Q: The target is a type II toxin-antitoxin system RatA family toxin from Methylicorpusculum, possibly just one domain of it.

Target sequence: MTRFSRQVTLKYSPDQMYDLVNDVSAYASFIPLCSRSEVHEKSDNKLTATIAIAKGRVGFSFTTLNRMEKGQQIRMQLVSGPFKSLTGLWTFNPLESDGCLVSVEFDFEFANKLLAVAFSQIFIQVCESMIEAFKKQAKVRYDHL

Starting binder: DEEEFFREFAERFGFPDEDFLEFLREQIREAREAGLSEELIRQKEEVGRMVARYLERRRRARQ

Co-folded model of the target and the binder:
């Protein structure tokens, strides 16, 4: 079992950061190593999406069911993929000054030793670069106002 | 075991190939350069040897 956990404070509102993180279909356009992102079903409080991660000619994909509380949290669980288990939780908390504390936690275990040896480090790399990618994309989406 | 690894891998990712073996070898080189633990490097080397043996068996069976 591996846990990835990060917190970052940003000047954008909880609703702005929630909307950015919940826009899963856009991920492939700005998250490094994310080669495909597709939303299959979406309602006000649930979505199902497939994410593909690739480095060169080698990669994997996985599908999650996300349960959302608008502007507050996104809880992710595995539907299919090369994992024995995968869960995630995004939270968006307002700061006393304007802005948002964005927190993320992923817990995962790949389905077997070959997959874990091959893909654990690249998955962690994607998670790390994803945080920086969201910071940059927030500027693109919101700073021109 | 090796057969179980390859069966599960084929179901999810297709058949291991030379590109996958080269990917593992690059990971081993990067892990050594970054000074990652010897145990992590050993695990990657073990998987690399398993994949290499598998690809050699497949090549011979096609002859």
């Amino acid at each position: 079992m591996t846990r990835f956990s990060r917190q970052v404070t940003l000047k954008y509102s909880p609703d702005q950061m929630y909307d950015l993180v919940n826009d899963v279909s856009a991920y492939a356009s700005f998250i490094p190593l994310c080669s495909r992102s597709e939303v299959h079903e979406k309602s006000d409080n649930k979505l199902t999406a497939t994410i593909a991660i690739a480095k060169g000619r080698v990669g994997f994909s996985f599908t999650t069911l996300n349960r959302m509380e608008k502007g507050q949290q996104i809880r992710m669980q595995l539907v299919s993929g090369p994992f024995k288990s995968l869960t995630g939780l995004w939270t968006f908390n307002p700061l006393e000054s304007d802005g948002c504390l964005v927190s993320v936690e992923f817990d995962f275990e790949f389905a077997n030793k070959l997959l874990a040896v091959a893909f654990s480090q690249i998955f962690i790399q994607v998670c790390e670069s994803m945080i920086e990618a969201f910071k940059k994309q927030a500027k693109v989406r919101y700073d021109h106002l | 075991d090796e057969e179980e690894f390859f069966r599960e891998f084929a179901e999810r990712f297709g058949f291991p190939d030379e590109d996958f073996l080269e990917f593992l070898r690059e990971q081993i080189r990067e892990a050594r350069e970054a000074g990652l633990s010897e145990e992590l490097i050993r695990q990657k080397e073990e998987v690399g040897r398993m994949v290499a043996r598998y690809l050699e068996r497949r090549r011979r069976a096609r002859q």

A: All structures and binding outcomes here are computed predictions, not laboratory measurements.

Q: What does Phe23Tyr + Glu30Met + Leu40Ile do to the binder?

A: On helix 2, Phe23 packs against target Val58 and Phe119, and Glu30 forms a salt bridge with target Lys55. Leu40, on helix 3, grazes target Gln121. Predicted binding is reduced, and no reliable pose emerges. Losing the charge pair or adding a hydroxyl at a hydrophobic contact could be responsible.

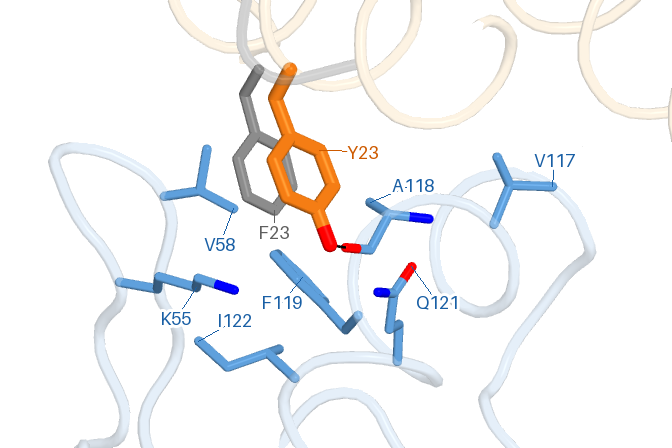
Phe23Tyr near target Val58 and Phe119, with the old side chain gray, the new one orange and target residues blue. The close-ups each come from a single predicted structure, whose polar contacts are dashed; some don't hold up in repeat predictions, and the text doesn't count them.

Q: How about Phe5Ile + Phe20Leu + Val47Arg?

A: All three original residues touch target Leu114. Phe5, on helix 1, also meets target Asn112, Phe20 meets Val58 and Ala118, and Val47 meets Val117. The variant comes out behind in the prediction, its placement uncertain. Removing two rings and adding a charge probably suits this nonpolar patch poorly.

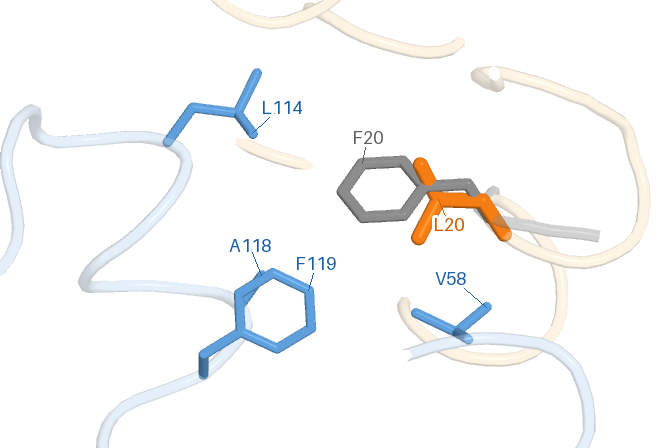
Phe20Leu, overlaid on the earlier pose, near target Val58, Leu114 and Ala118.

Q: And Phe5Tyr + Val47Leu, at two of those same positions?

A: Again the starting contacts are with target Asn112, Leu114 and Val117. Predicted binding is improved, making this the incumbent, the best design so far. Tyr5 keeps Leu114 but not Asn112, while Leu47 adds target Ala118. Binder Gln27 gains packing on Gln121, though Phe20 loses Leu114 and Leu24 loses Ala118. Leucine's longer reach may help, but the tyrosine could contribute too.

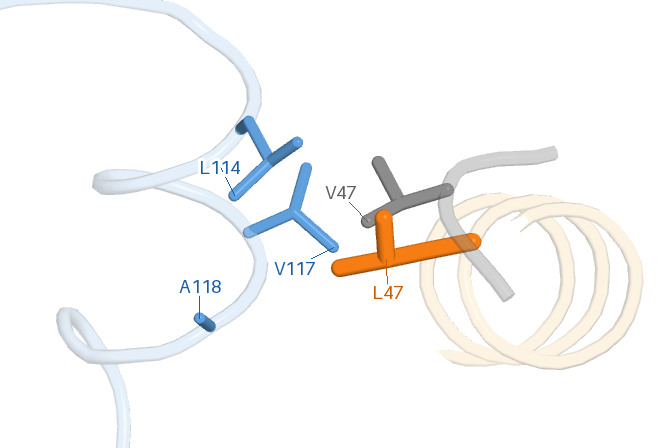
Val47Leu beside target Leu114, Val117 and Ala118.

Q: What happens with Phe13Trp + Phe15Met?

A: Binder Phe13 rests on target Pro82 and Leu115, while Phe15, in a loop, has no lasting contact. Predicted binding is essentially unchanged, so the incumbent stays. Trp13 keeps both partners and Met15 reaches target Phe119, but binder Phe23 loses Lys55 and Gln27 loses Gln121. Gains and losses may cancel.

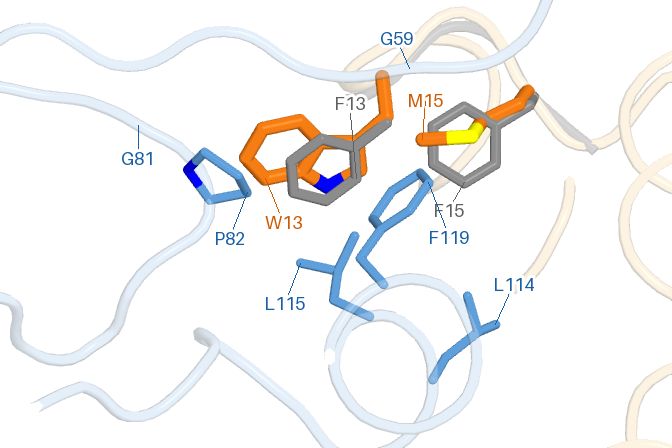
Phe13Trp + Phe15Met near target Pro82, Leu115 and Phe119.

Q: What about Ala34Arg + Met50Leu?

A: Neither Ala34, on helix 2, nor Met50, on helix 3, steadily touches the target. This pair comes out ahead in the prediction and becomes the incumbent. Arg34 forms a salt bridge with target Glu128, and binder Leu36 now packs on target Gln121. The long, positive side chain plausibly extends the interface, although Leu50, still out of contact, might help indirectly.

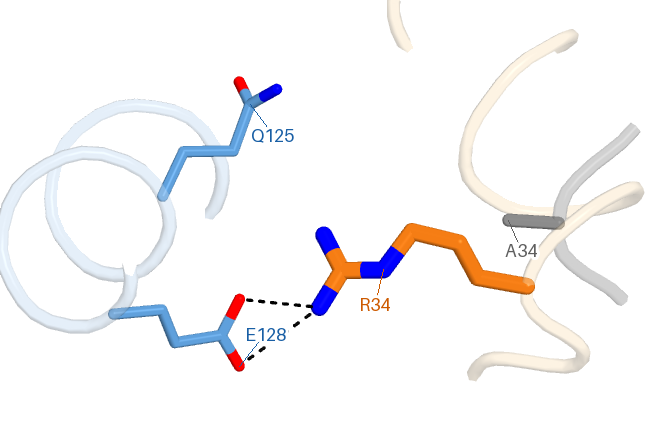
Ala34Arg near target Gln125 and Glu128.

Q: How does Leu21Val + Lys44Leu fare?

A: Binder Leu21 has no regular target partner. Lys44, on helix 3, hydrogen-bonds to the backbone of target Val117 and packs against Val117 and Gln121. Predicted binding is sharply reduced. Leu44 retains only the Val117 packing, Val21 touches nothing steadily, and binder Gln27 loses its hold on Gln121. Leucine's side chain cannot donate a hydrogen bond, a likely cause, though valine may also weaken helix 2.

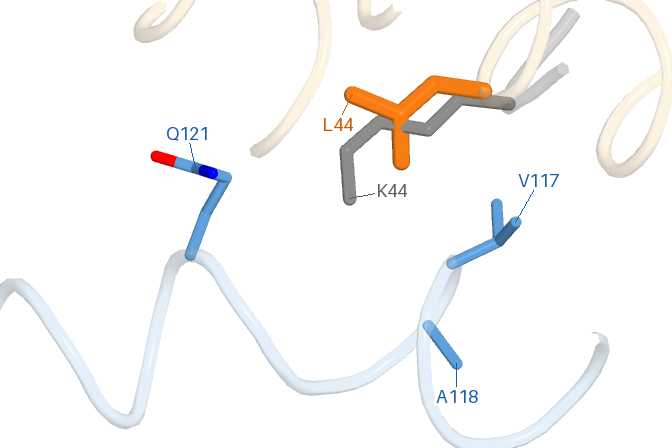
Lys44Leu beside target Val117 and Gln121.

Q: And Glu2Asp + Gln43Lys + Tyr54Met?

A: Of these, only Gln43 has a steady contact, with target Val117. The prediction puts the variant behind. Lys43 keeps that packing, and the other two stay out of contact. Binder Tyr5 gains target Asn112, but Arg12 loses packing on Pro82, Phe13 on Phe119 and Leu36 on Gln121. Contacts at the substituted positions do not explain the decline.

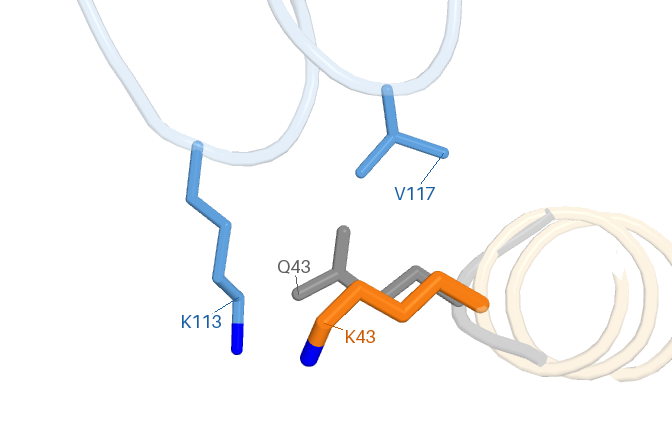
Gln43Lys near target Lys113 and Val117.

Q: What comes of Phe9Tyr + Ile41Val + Gln43Lys?

A: Phe9, on helix 1, nestles against target Leu114, Leu115 and Phe119. Binder Ile41 makes no stable contact, and Gln43 lies on target Val117. Predicted binding is greatly reduced, with no dependable pose. A hydroxyl among Phe9's hydrophobic partners is a plausible cause, but it is not tested alone.

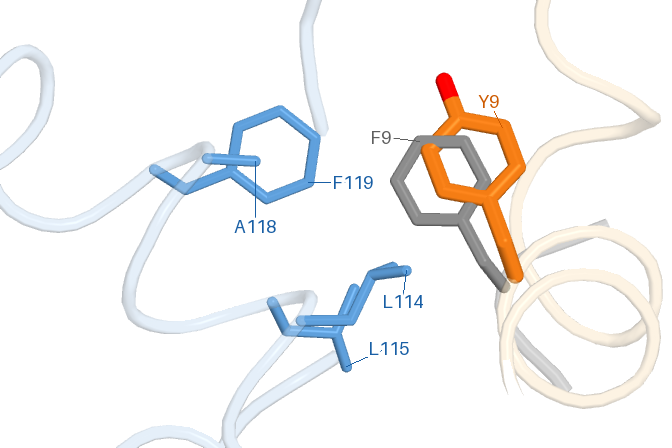
Phe9Tyr near target Leu114, Leu115 and Phe119.

Q: Suppose the trial is Phe23Trp + Arg34Asp + Lys44Trp?

A: In the incumbent, Phe23 sits among target Lys55, Val58, Phe119 and Ile122, Arg34 pairs with Glu128, and Lys44 bonds to the Val117 backbone. The variant falls far behind in the prediction and cannot be placed with confidence. Aspartate would face a like charge, and either tryptophan may be too bulky.

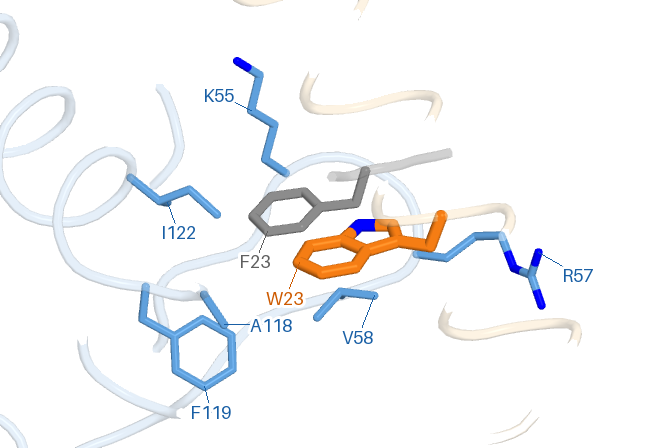
Phe23Trp among target Lys55, Val58, Phe119 and Ile122.

Q: What of Arg12Tyr + Gln43Asn?

A: Arg12, on helix 1, hydrogen-bonds to the backbone of target Gly81 and lies against Pro82, while Gln43 touches target Val117. Predicted binding is much reduced, leaving the pose unresolved. Tyrosine may fail to reproduce arginine's bond, and the shorter asparagine may miss Val117.

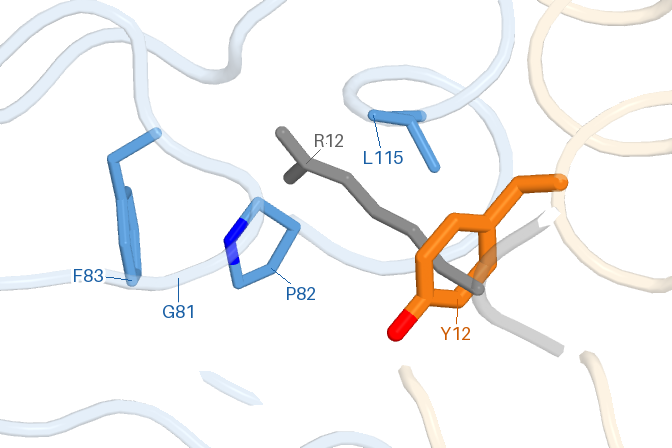
Arg12Tyr, overlaid on the earlier pose, near target Gly81 and Pro82.

Q: And Arg12Val + Ala31Met + Lys44Phe?

A: Binder Arg12 and Lys44 bond to the target backbone at Gly81 and Val117, and Ala31, on helix 2, brushes target Gln121. This one comes out far behind in the prediction, without a trustworthy pose. Neither valine nor phenylalanine has a side-chain donor, so both bonds would presumably go.

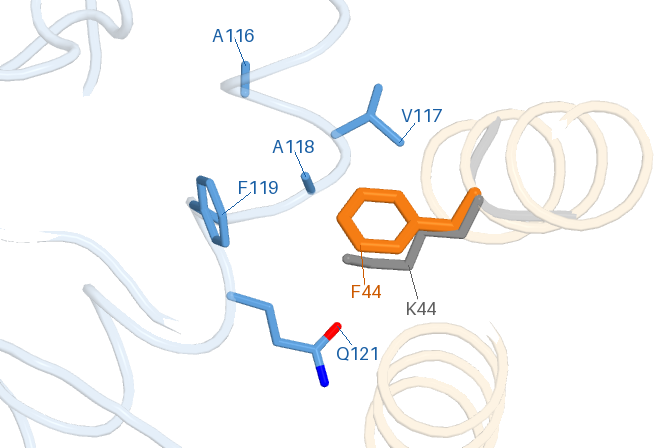
Lys44Phe, overlaid on the earlier pose, near target Val117 and Gln121.

Q: How does Phe23Ala + Glu30Tyr + Leu47Trp turn out?

A: Phe23 occupies the target patch around Val58 and Phe119, Glu30 pairs with target Lys55, and Leu47 touches target Leu114 and Val117. Predicted binding is heavily reduced, and no convincing complex forms. Alanine probably leaves a gap, tyrosine cannot make the salt bridge, and tryptophan may crowd the target's helix.

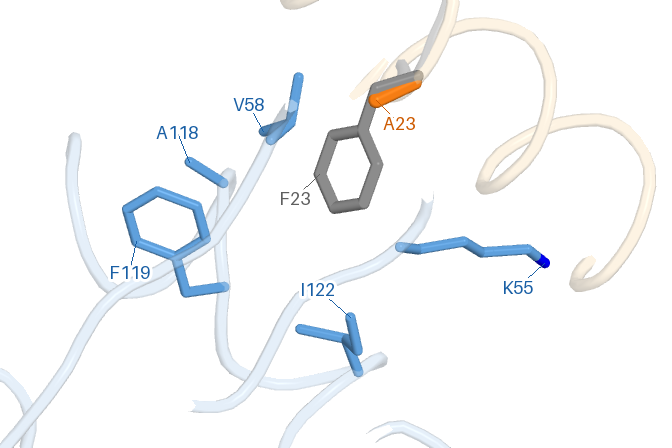
Phe23Ala, overlaid on the earlier pose, near target Val58, Phe119 and Ile122.

Q: What does Gln27Glu + Leu40Gln + Gln43Lys do?

A: Gln27, on helix 2, packs against target Gln121 and shares a backbone hydrogen bond with it. Leu40 skims target Ser120 and Gln121, and Gln43 meets Val117. Predicted binding is improved, and this becomes the incumbent. Glu27 keeps the old contacts, adding a salt bridge to target Lys55 and another hydrogen bond to Gln121. Binder Lys44 also gains a bond to Gln121. Gln40 has no steady partner, and Lys43 stays on Val117. The richer polar network is the likeliest reason, though no substitution is isolated. Lys43 has also appeared in two losing trials, so its own effect is unclear.

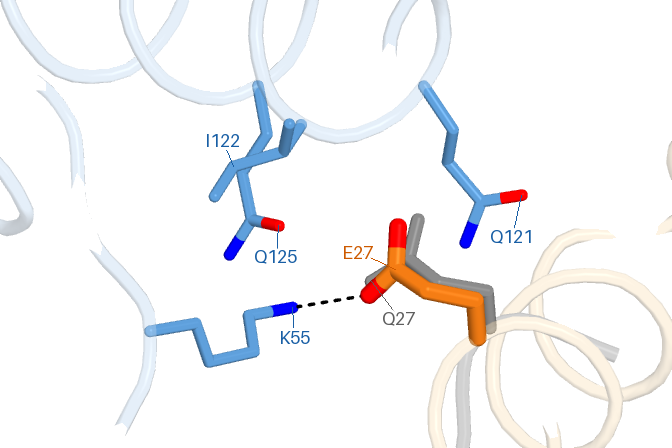
Gln27Glu near target Lys55 and Gln121.

Q: What about Glu2Asp + Phe9Tyr + Lys44Leu?

A: Binder Glu2 has no steady partner, Phe9 packs on target Leu114 and Leu115, and Lys44 bonds to target Val117 and Gln121. The prediction leaves this far behind, with no credible pose. Each substitution has featured in an earlier loss. The hydroxyl at 9 and the missing amine at 44 are again the suspects.

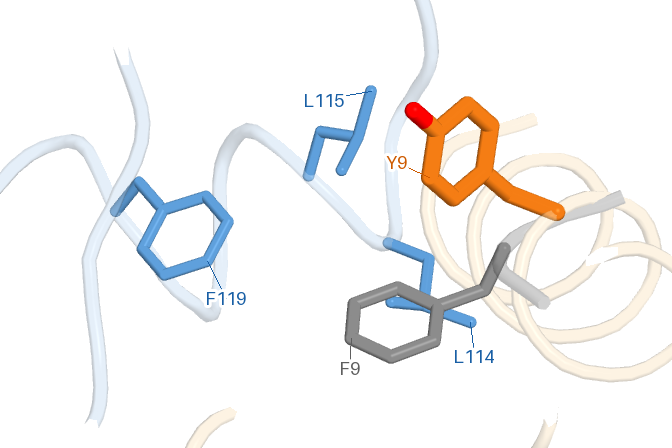
Phe9Tyr, overlaid on the earlier pose, near target Leu114, Leu115 and Phe119.

Q: And Phe23Ile + Arg34Thr?

A: Phe23 contacts target Lys55, Val58, Phe119 and Ile122, and Arg34 pairs with target Glu128. Predicted binding is strongly reduced, and the binder's position is uncertain. Threonine cannot form the salt bridge. Since design after design with alanine at 34 in the early trials includes ones that dock, the lost ring at 23 probably matters too.

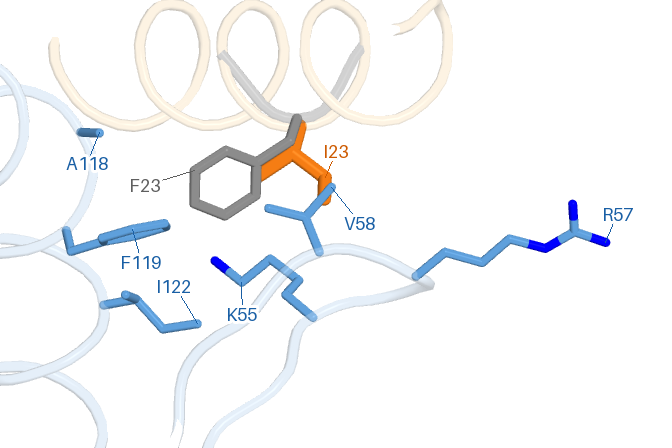
Phe23Ile, overlaid on the earlier pose, near target Val58, Phe119 and Ile122.

Q: How does Arg12Ile + Ala31Arg compare?

A: Arg12 holds target Gly81 and Pro82, while Ala31 only just reaches target Gln121. The variant comes out behind in the prediction. Ile12 keeps Pro82 but loses the backbone bond, and Arg31 finds no steady partner. Binder Arg34 gains packing and a backbone bond at target Gln121, but sits near the like-charged Lys55. Binder Glu27 loses its hydrogen bonds to Gln121, and Phe20 loses target Val58. The lost bonds and repulsion probably outweigh the gains.

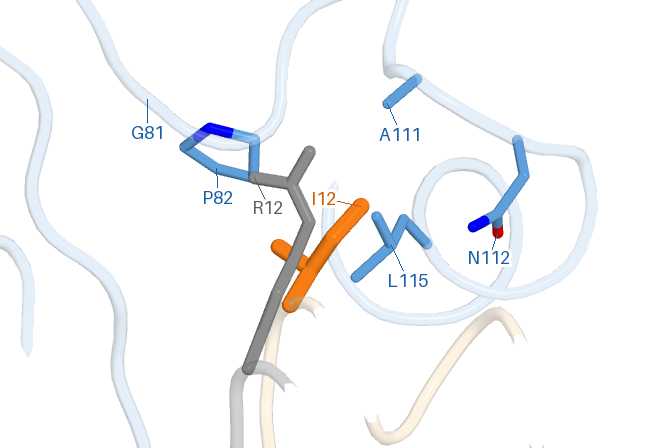
Arg12Ile near target Gly81 and Pro82.

Q: Which design is best overall?

A: The incumbent carrying Phe5Tyr + Gln27Glu + Ala34Arg + Leu40Gln + Gln43Lys + Val47Leu + Met50Leu. It comes out far ahead of the start in the prediction, with a confidently modelled interface.

Final binder: DEEEYFREFAERFGFPDEDFLEFLREEIREARERGLSEEQIRKKEELGRLVARYLERRRRARQ

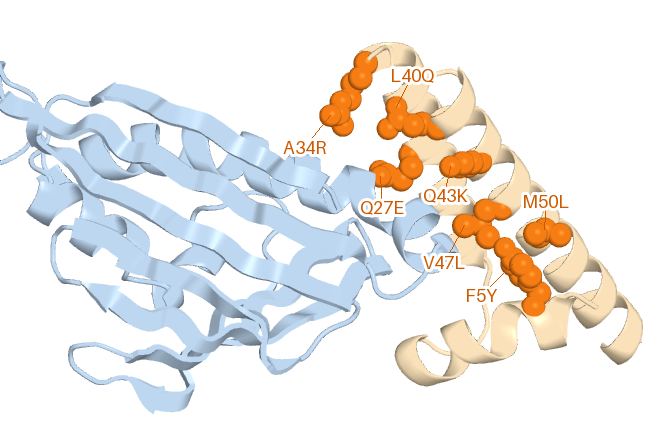
The final complex, with the target pale blue, the binder pale orange and side chains that differ from the start as orange spheres.

Q: What does this target want from a binder?

A: The predictions favor a hydrophobic center with a polar rim. Binder Tyr5, Phe6, Phe9 and Phe13 cover the target's Leu114 and Leu115 region. Phe20 and Phe23 meet target Val58, with Phe23 also on Phe119 and Ile122, and medium-sized Leu47 covers Val117 and Ala118.

At the rim, they favor acids at binder positions 27 and 30 for target Lys55, and arginine at 34 for Glu128. Long hydrogen-bond donors suit 12 and 44, where arginine reaches the target's Gly81 backbone and lysine reaches the Val117 backbone and Gln121.

They disfavor tyrosine at 9, replacing Phe23, arginine or tryptophan at 47, and losing Arg12, Glu30, Arg34 or Lys44. Because every trial combines substitutions, these preferences for individual positions remain inferences.